# Reading a minibinder interface on a STAS domain

The binder covers a mostly helical surface, with adjoining loops, on a STAS domain-containing protein from an Anaerolineae bacterium. Every structure and outcome here is a computational prediction, judged at the interface rather than measured.

Target sequence: MAAPLNITVSEEQGQVPITVFHVAGDIDGSSYETLRTEAASAYEAGMRYLLLDLAKVKYMSSAGLRALHNIFDMLNADISAEEQKKVARGILDGSYKSPYLKLLNPTRDVQRTLSTAGFDMFLEIHNKAKAAINSFTQP

Starting binder, 64 residues: MIEILKQLQKYVREGKLDEAIELYKDNIDYFKSLPFFPPKSLDEFEKAMEEIKQELEEEIEEQQ

Backbone model:
């Protein structure tokens, strides 16, 4: 039996409305679907700016990384073809950071997983909740 | 491995596109393992580099 992944959702109002997922538990092959499904439901309900609070996540697997990438793609679903080219170019030259998906307080092991897979090159990682909330601006 | 990605991005920022292609070729399995990385093959990566090269050439022409 896999440990359950718990997600508590809160809303913060910065310059834009921000949905915060407070995630507790491992994000792995048995639990990644919970994260993906919760994000998809929030997106259908109008979410556009997501902050993932990872302070209580001790482990993230490759399945977890794929789920994170799926959420990133979902949040980019409505950008224009022109903007998609800028995103792709920015990933190639290292200039791009997502305005829609940001991470808060990953543990040391999760930070290493993210960095090894290169996710910190295009996702902002914050260590203070207020700074993270204030970093969301309309692109 | 992450240093390889950083070095490739540095080459692209600096316009050292032949060097970027060689680094990609030498580490193709690594780059294919990155789901967020847009090119999925050497051919796609070379096309992306050619597009950047043409943009740089257009900038030079506009300056002259």
């Amino acid at each position: 039996m896999a440990a359950p992944l718990n997600i508590t959702v809160s809303e913060e109002q910065g310059q834009v409305p921000i949905t915060v997922f407070h995630v507790a538990g491992d994000i792995d092959g048995s639990s990644y679907e919970t994260l993906r499904t919760e994000a998809a439901s929030a997106y259908e309900a109008g979410m556009r700016y997501l902050l993932l609070d990872l302070a209580k996540v001790k482990y993230m697997s490759s399945a977890g990384l794929r789920a994170l990438h799926n959420i990133f793609d979902m949040l980019n679903a409505d950008i224009s073809a022109e903007e998609q080219k800028k995103v792709a170019r920015g990933i190639l030259d290292g200039s791009y950071k997502s305005p829609y998906l940001k991470l808060l307080n990953p543990t040391r092991d999760v930070q290493r997983t993210l960095s090894t897979a290169g996710f910190d090159m295009f996702l902002e990682i914050h260590n203070k909740a207020k700074a993270a909330i204030n970093s969301f601006t309309q692109p | 491995m992450i240093e390889i990605l950083k070095q490739l991005q540095k080459y692209v920022r600096e316009g050292k596109l032949d060097e970027a292609i060689e680094l990609y070729k030498d580490n193709i399995d690594y780059f294919k393992s990155l789901p967020f990385f847009p090119p999925k093959s050497l051919d796609e990566f070379e096309k992306a580099m050619e597009e950047i090269k043409q943009e740089l050439e257009e900038e030079i022409e506009e300056q002259q």

At the start, the binder's helix 1 meets target I91, L92, D93, G94 and M121. The loop after helix 2 lies against target H69, A88, I91, L92, G118, F119 and F122, while helix 3 reaches target R89 and L92. Each variant mutates the running best binder and is compared with it.

## Variant 1

What does L8V/P35N/F36L do in helix 1 and the loop?

The modelled interaction gets weaker. V8 loses a marginal touch on target L92, while N35 adds target F119. L36 reaches target H69 and F72 but leaves G118, suggesting that leucine sits differently from the flat phenylalanine ring.

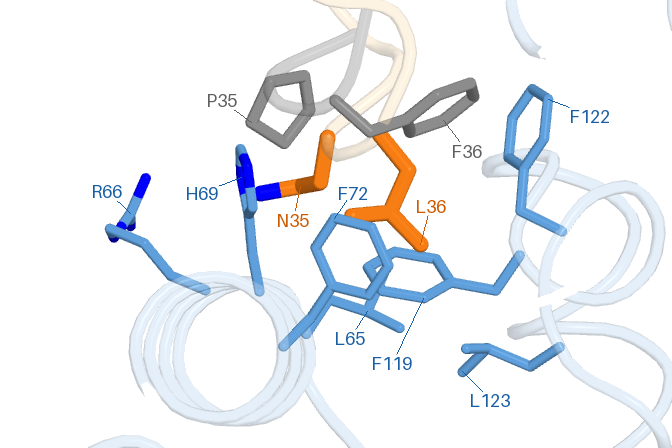
F36L and P35N near target H69, F119 and F122, with old side chains gray, new ones orange and target residues blue. The close-ups each come from a single predicted structure, whose polar contacts are dashed; the text counts only contacts that most of the models share.

## Variant 2

How does E22K/A48E, in helices 2 and 3, fare?

Predicted strength hardly moves. K22 has no steady target contact. E48 packs against target L92, and both it and binder E51 form salt bridges with target R89. Extra charge pairs there apparently add little.

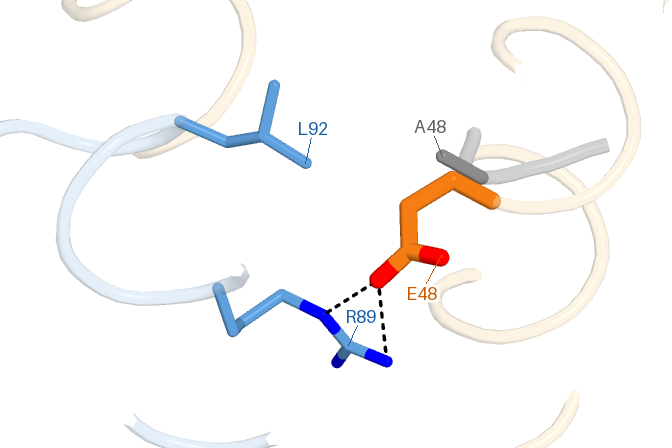
A48E beside target R89 and L92.

## Variant 3

What follows from Q9E/E55Q, in helices 1 and 3?

The modelled interaction becomes far weaker, and no reliable pose emerges. Q9 had hydrogen-bonded to the target's I91 backbone, and E55 had paired with target R89. Glutamate at 9 cannot donate a hydrogen bond and may be repelled by target D93.

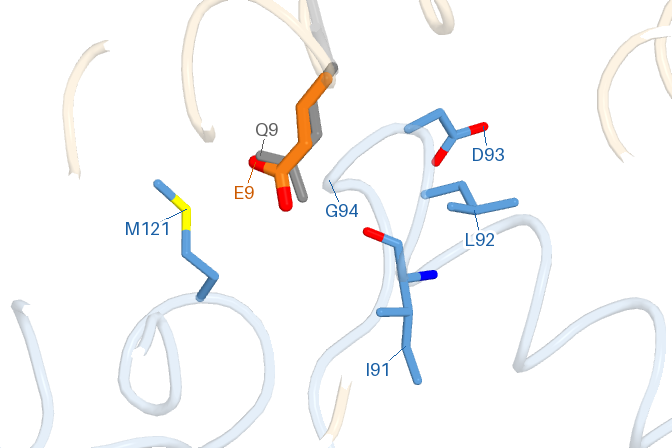
Q9E near target I91, D93 and G94.

## Variant 4

Does R13T/Y30W, in helices 1 and 2, change anything?

Yes, predicted binding weakens. R13 packed on target D93 and hydrogen-bonded to its backbone, whereas the short threonine only grazes it. Lost reach is the likelier cause, since position 30 holds no steady target contact before or after.

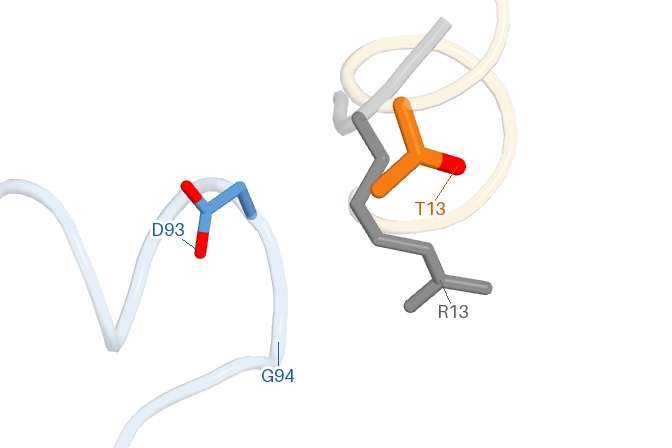
R13T beside target D93 and G94.

## Variant 5

What happens with P35K/F37T in the loop?

The modelled interaction weakens sharply, leaving no trustworthy pose. P35 had rested on target H69 and F37 on target L92. Replacing both nonpolar rings with polar side chains plausibly undermines the loop's packing.

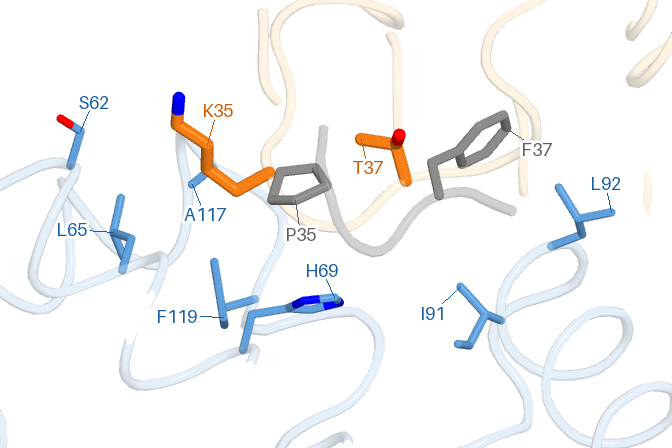
P35K and F37T near target H69, L92 and F119.

## Variant 6

How does P35R/F36I/E55P, in the loop and helix 3, compare?

It is far weaker in the model. R35 puts positive charge near target R66, and I36 exchanges target G118 and F119 for H69 and F72. P55 forfeits the salt bridge to target R89 and may distort its helix. Any of these could contribute.

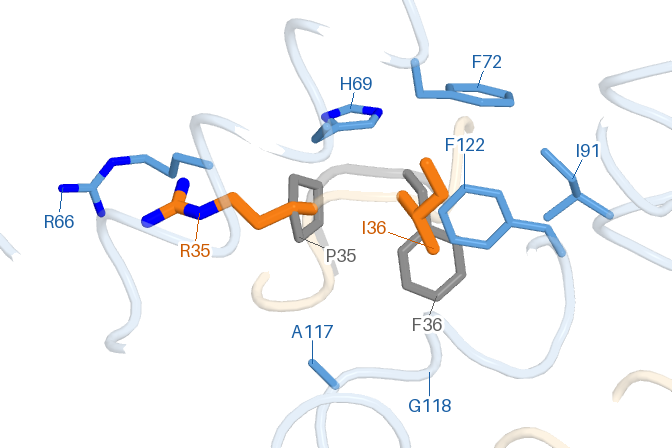
F36I and P35R near target R66, H69 and F122.

## Variant 7

What comes of L8F/F36P, in helix 1 and the loop?

Predicted binding gets much weaker. F8 packs on target L92, which leucine only brushed. P36 touches target I91 and F122 but gives up G118 and F119, probably because its small ring cannot span the patch.

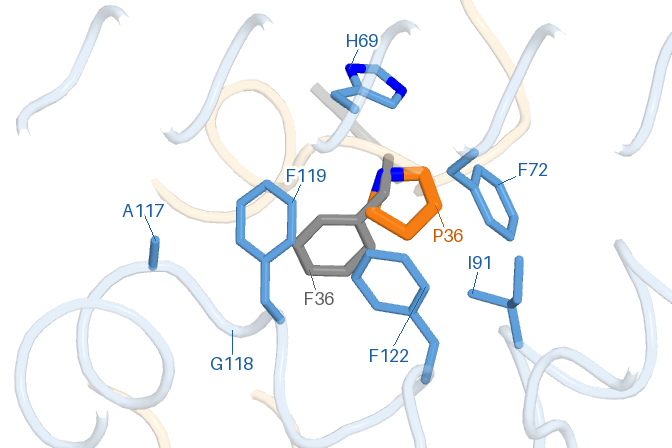
F36P near target I91, G118, F119 and F122.

## Variant 8

What is the effect of P39V/E61K, in the loop and helix 3?

The modelled interaction gets stronger, making this the running best. V39 gives up proline's contact with target L92, which binder P38 picks up. Position 61 stays off the interface. The loop may settle better, though neither mutation is tested alone.

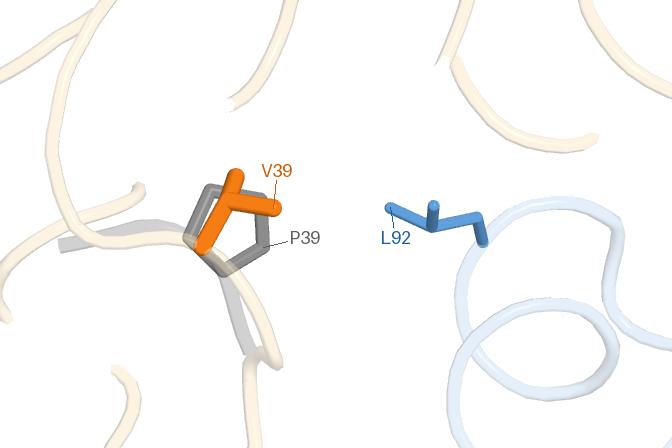
P39V near target L92.

## Variant 9

Where does L8F/E22Q, in helices 1 and 2, lead?

To a weaker predicted interaction. Q22 makes no steady target contact. F8 gains packing on target L92 while binder F45 loses it, so the two rings may compete for space.

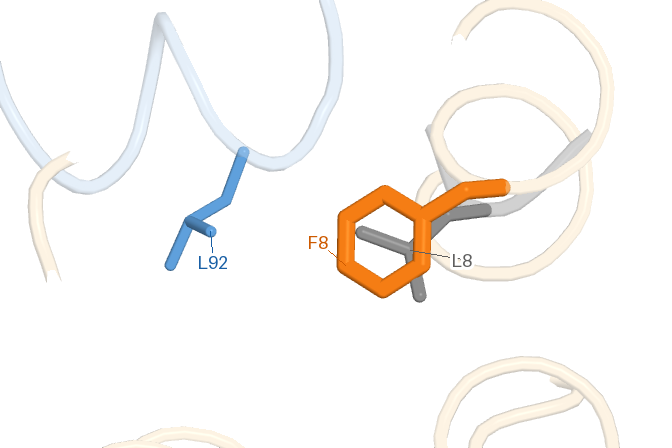
L8F beside target L92.

## Variant 10

Does M1G/I60A, near the binder's ends, matter?

It strengthens the modelled interaction and becomes the running best. Both side chains shrink, but neither position steadily touches the target before or after, so contacts do not explain the gain.

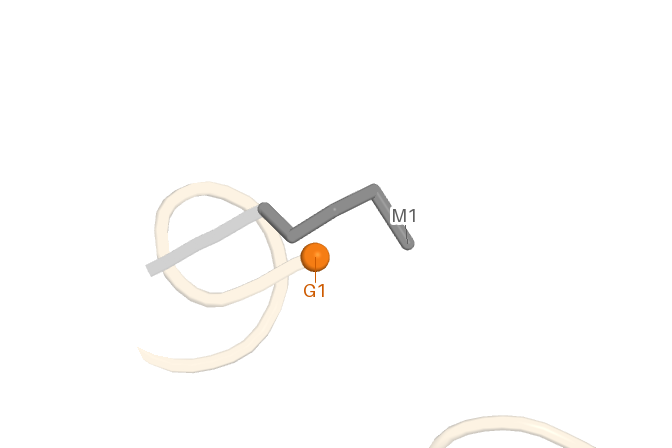
M1G, with no target residue close enough to draw.

## Variant 11

What does L8F/P35L/F45A do across helix 1, the loop and helix 3?

Predicted binding grows stronger, and all three mutations carry forward. L35 keeps proline's packing and backbone hydrogen bond with target H69, and extends to L65, R66 and F119, a largely nonpolar site suited to leucine. F8 packs on target L92 as A45 withdraws, perhaps relieving crowding. The credit cannot be divided.

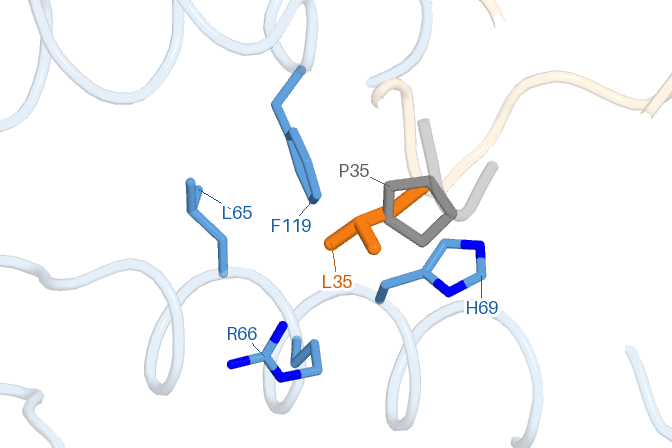
P35L among target L65, R66, H69 and F119.

## Variant 12

How does the loop respond to L35P/F36P?

The modelled interaction is far weaker. P35 loses target L65, R66 and the hydrogen bond to H69, while P36 retains only target F122. Consecutive prolines offer less reach and probably constrain the backbone.

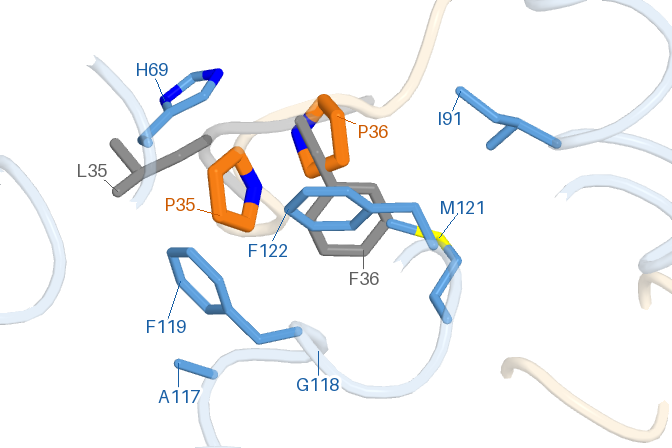
F36P and L35P near target H69, F119 and F122.

## Variant 13

What results from F8L/L34H, in helix 1 and the loop?

A much weaker interaction is predicted. L8 only skims target L92. H34 packs on target F122, but binder L35 loses target R66, and binder F36 loses target I91 and G118. The histidine may displace the loop, while restoring leucine leaves less bulk beside L92.

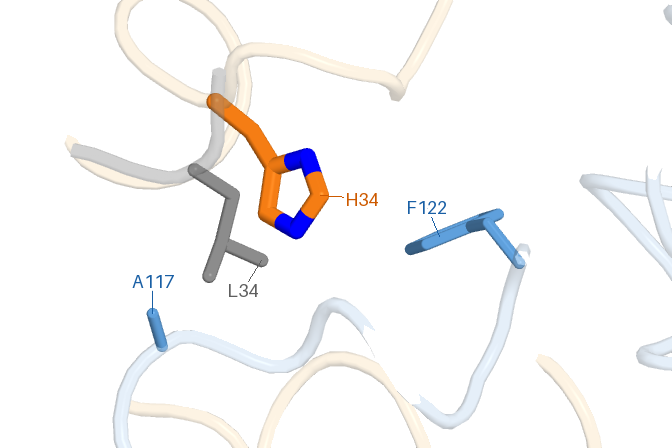
L34H near target A117 and F122.

## Variant 14

What about L35M/E55R, in the loop and helix 3?

Modelled strength stays about level, and the running best stands. M35 keeps packing on target L65, R66 and H69, but loses F119 and the backbone hydrogen bond. R55 lies against target R89 despite their like charges, suggesting that the salt bridge is dispensable.

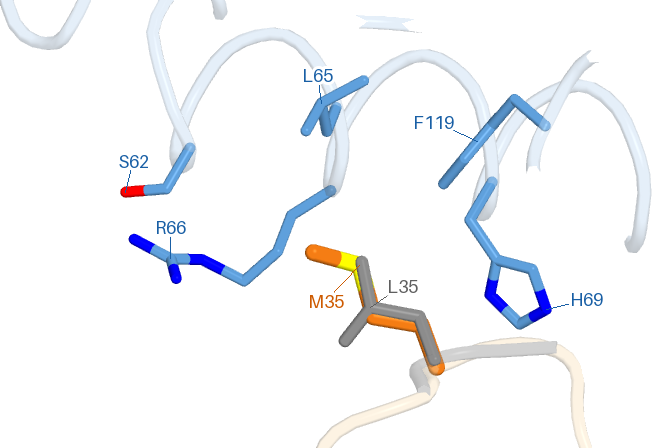
L35M among target L65, R66, H69 and F119.

## Variant 15

How does I2F/F36Y, in helix 1 and the loop, perform?

The predicted interaction weakens. Position 2 shifts its faint touch from target S115 and G118 to T116. Y36 gains target H69 but loses G118 and F119, so the added hydroxyl may push the ring out of place.

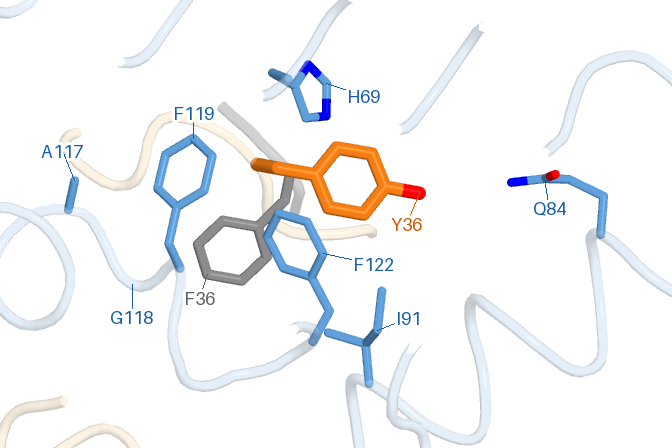
F36Y near target H69, I91, G118, F119 and F122.

## Variant 16

What does L17F/K32Q do in helix 2?

It leaves the modelled interaction essentially unchanged. Neither position steadily contacts the target. Binder L35 loses its packing and hydrogen bond with target H69, at no evident cost.

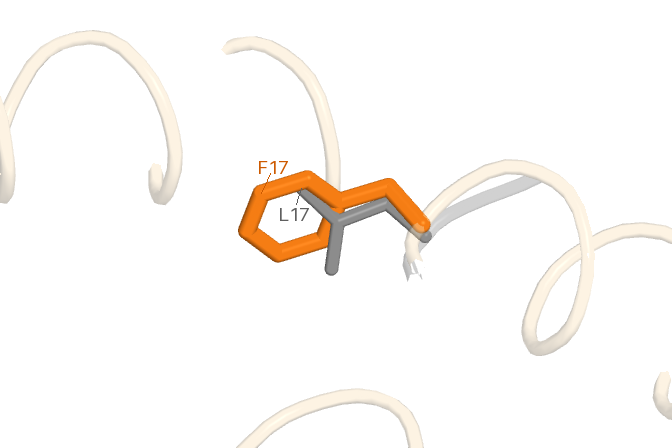
L17F, with no target residue close enough to draw.

## Variant 17

What happens with Q9N/E55Q, in helices 1 and 3?

Predicted binding holds roughly steady, so the running best remains. N9 hydrogen-bonds to the target backbone at I91 and L92, and Q55 replaces the salt bridge to target R89 with a hydrogen bond. This points to Q9E as the problem in variant 3, although the background differs.

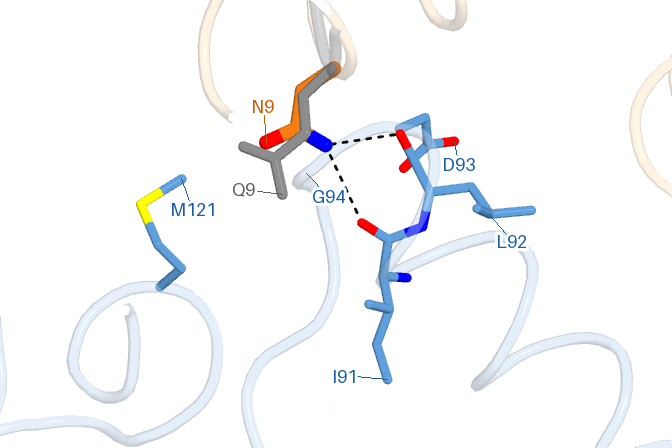
Q9N near target I91, L92, D93 and G94.

## Variant 18

How does P38V/A48Y, in the loop and helix 3, fare?

The modelled interaction becomes much weaker, with no dependable pose. P38 had fitted against target A88, I91 and L92, and A48 had grazed L92. Losing proline's rigidity or forcing in a bulky tyrosine could each be responsible.

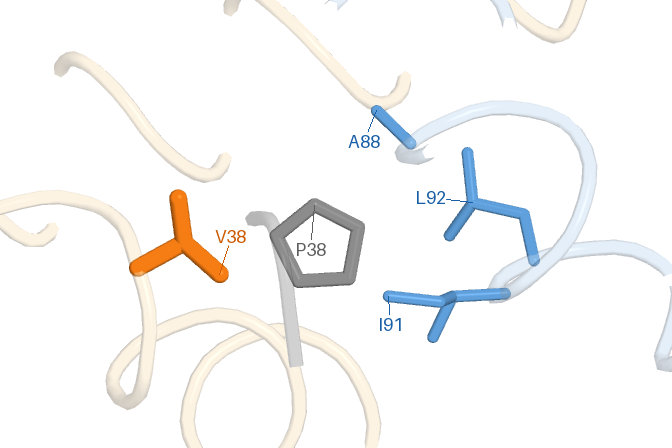
P38V near target A88, I91 and L92, with the variant laid onto the earlier design's pose.

## Variant 19

What is the result of L35F/F37G in the loop?

Predicted binding is far weaker. F35 keeps target L65 and F119 and gains S62, but leaves R66 and H69. G37 abandons target L92, and binder F36 slips off target G118. Glycine's flexibility may compound the lost packing.

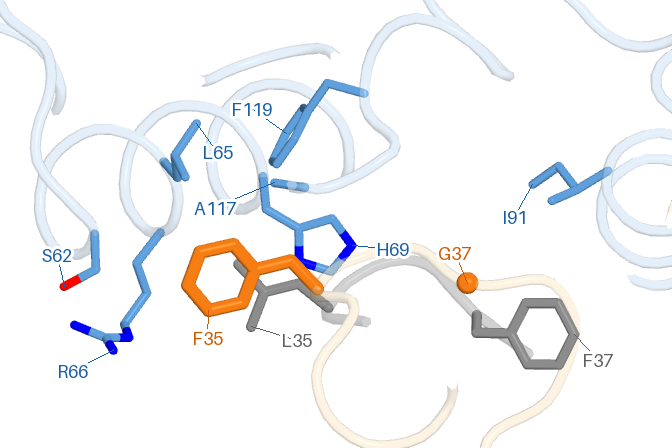
L35F and F37G near target L65, H69, L92 and F119.

## What this target wants

The best design is variant 11, which carries M1G/L8F/P35L/P39V/F45A/I60A/E61K relative to the start. Its modelled interaction is far stronger than the starting binder's, and its interface is confidently predicted.

Final binder: GIEILKQFQKYVREGKLDEAIELYKDNIDYFKSLLFFPVKSLDEAEKAMEEIKQELEEEAKEQQ

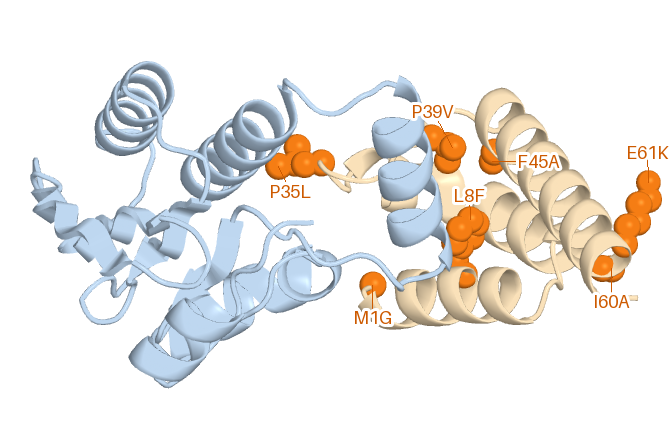
The final complex, with the target pale blue, the binder pale orange and side chains that differ from the start as orange spheres.

The predictions favor a nonpolar binder loop: leucine or perhaps methionine at 35 against target L65 and R66, phenylalanine at 36 across target I91, G118, F119 and F122, and F37 and P38 against target L92. Every variant replacing 36, 37 or 38 is predicted weaker, though always alongside other mutations.

In helix 1, they favor a neutral amide at 9 and the long R13 for the target backbone from I91 to D93. Binder V12 packs on target L92 and D93, and phenylalanine at 8 appears to suit L92 when position 45 is small. Charge pairing with target R89 seems optional.

The predictions argue against acid at binder position 9, positive charge at 35, histidine at 34, and proline or tyrosine at 36.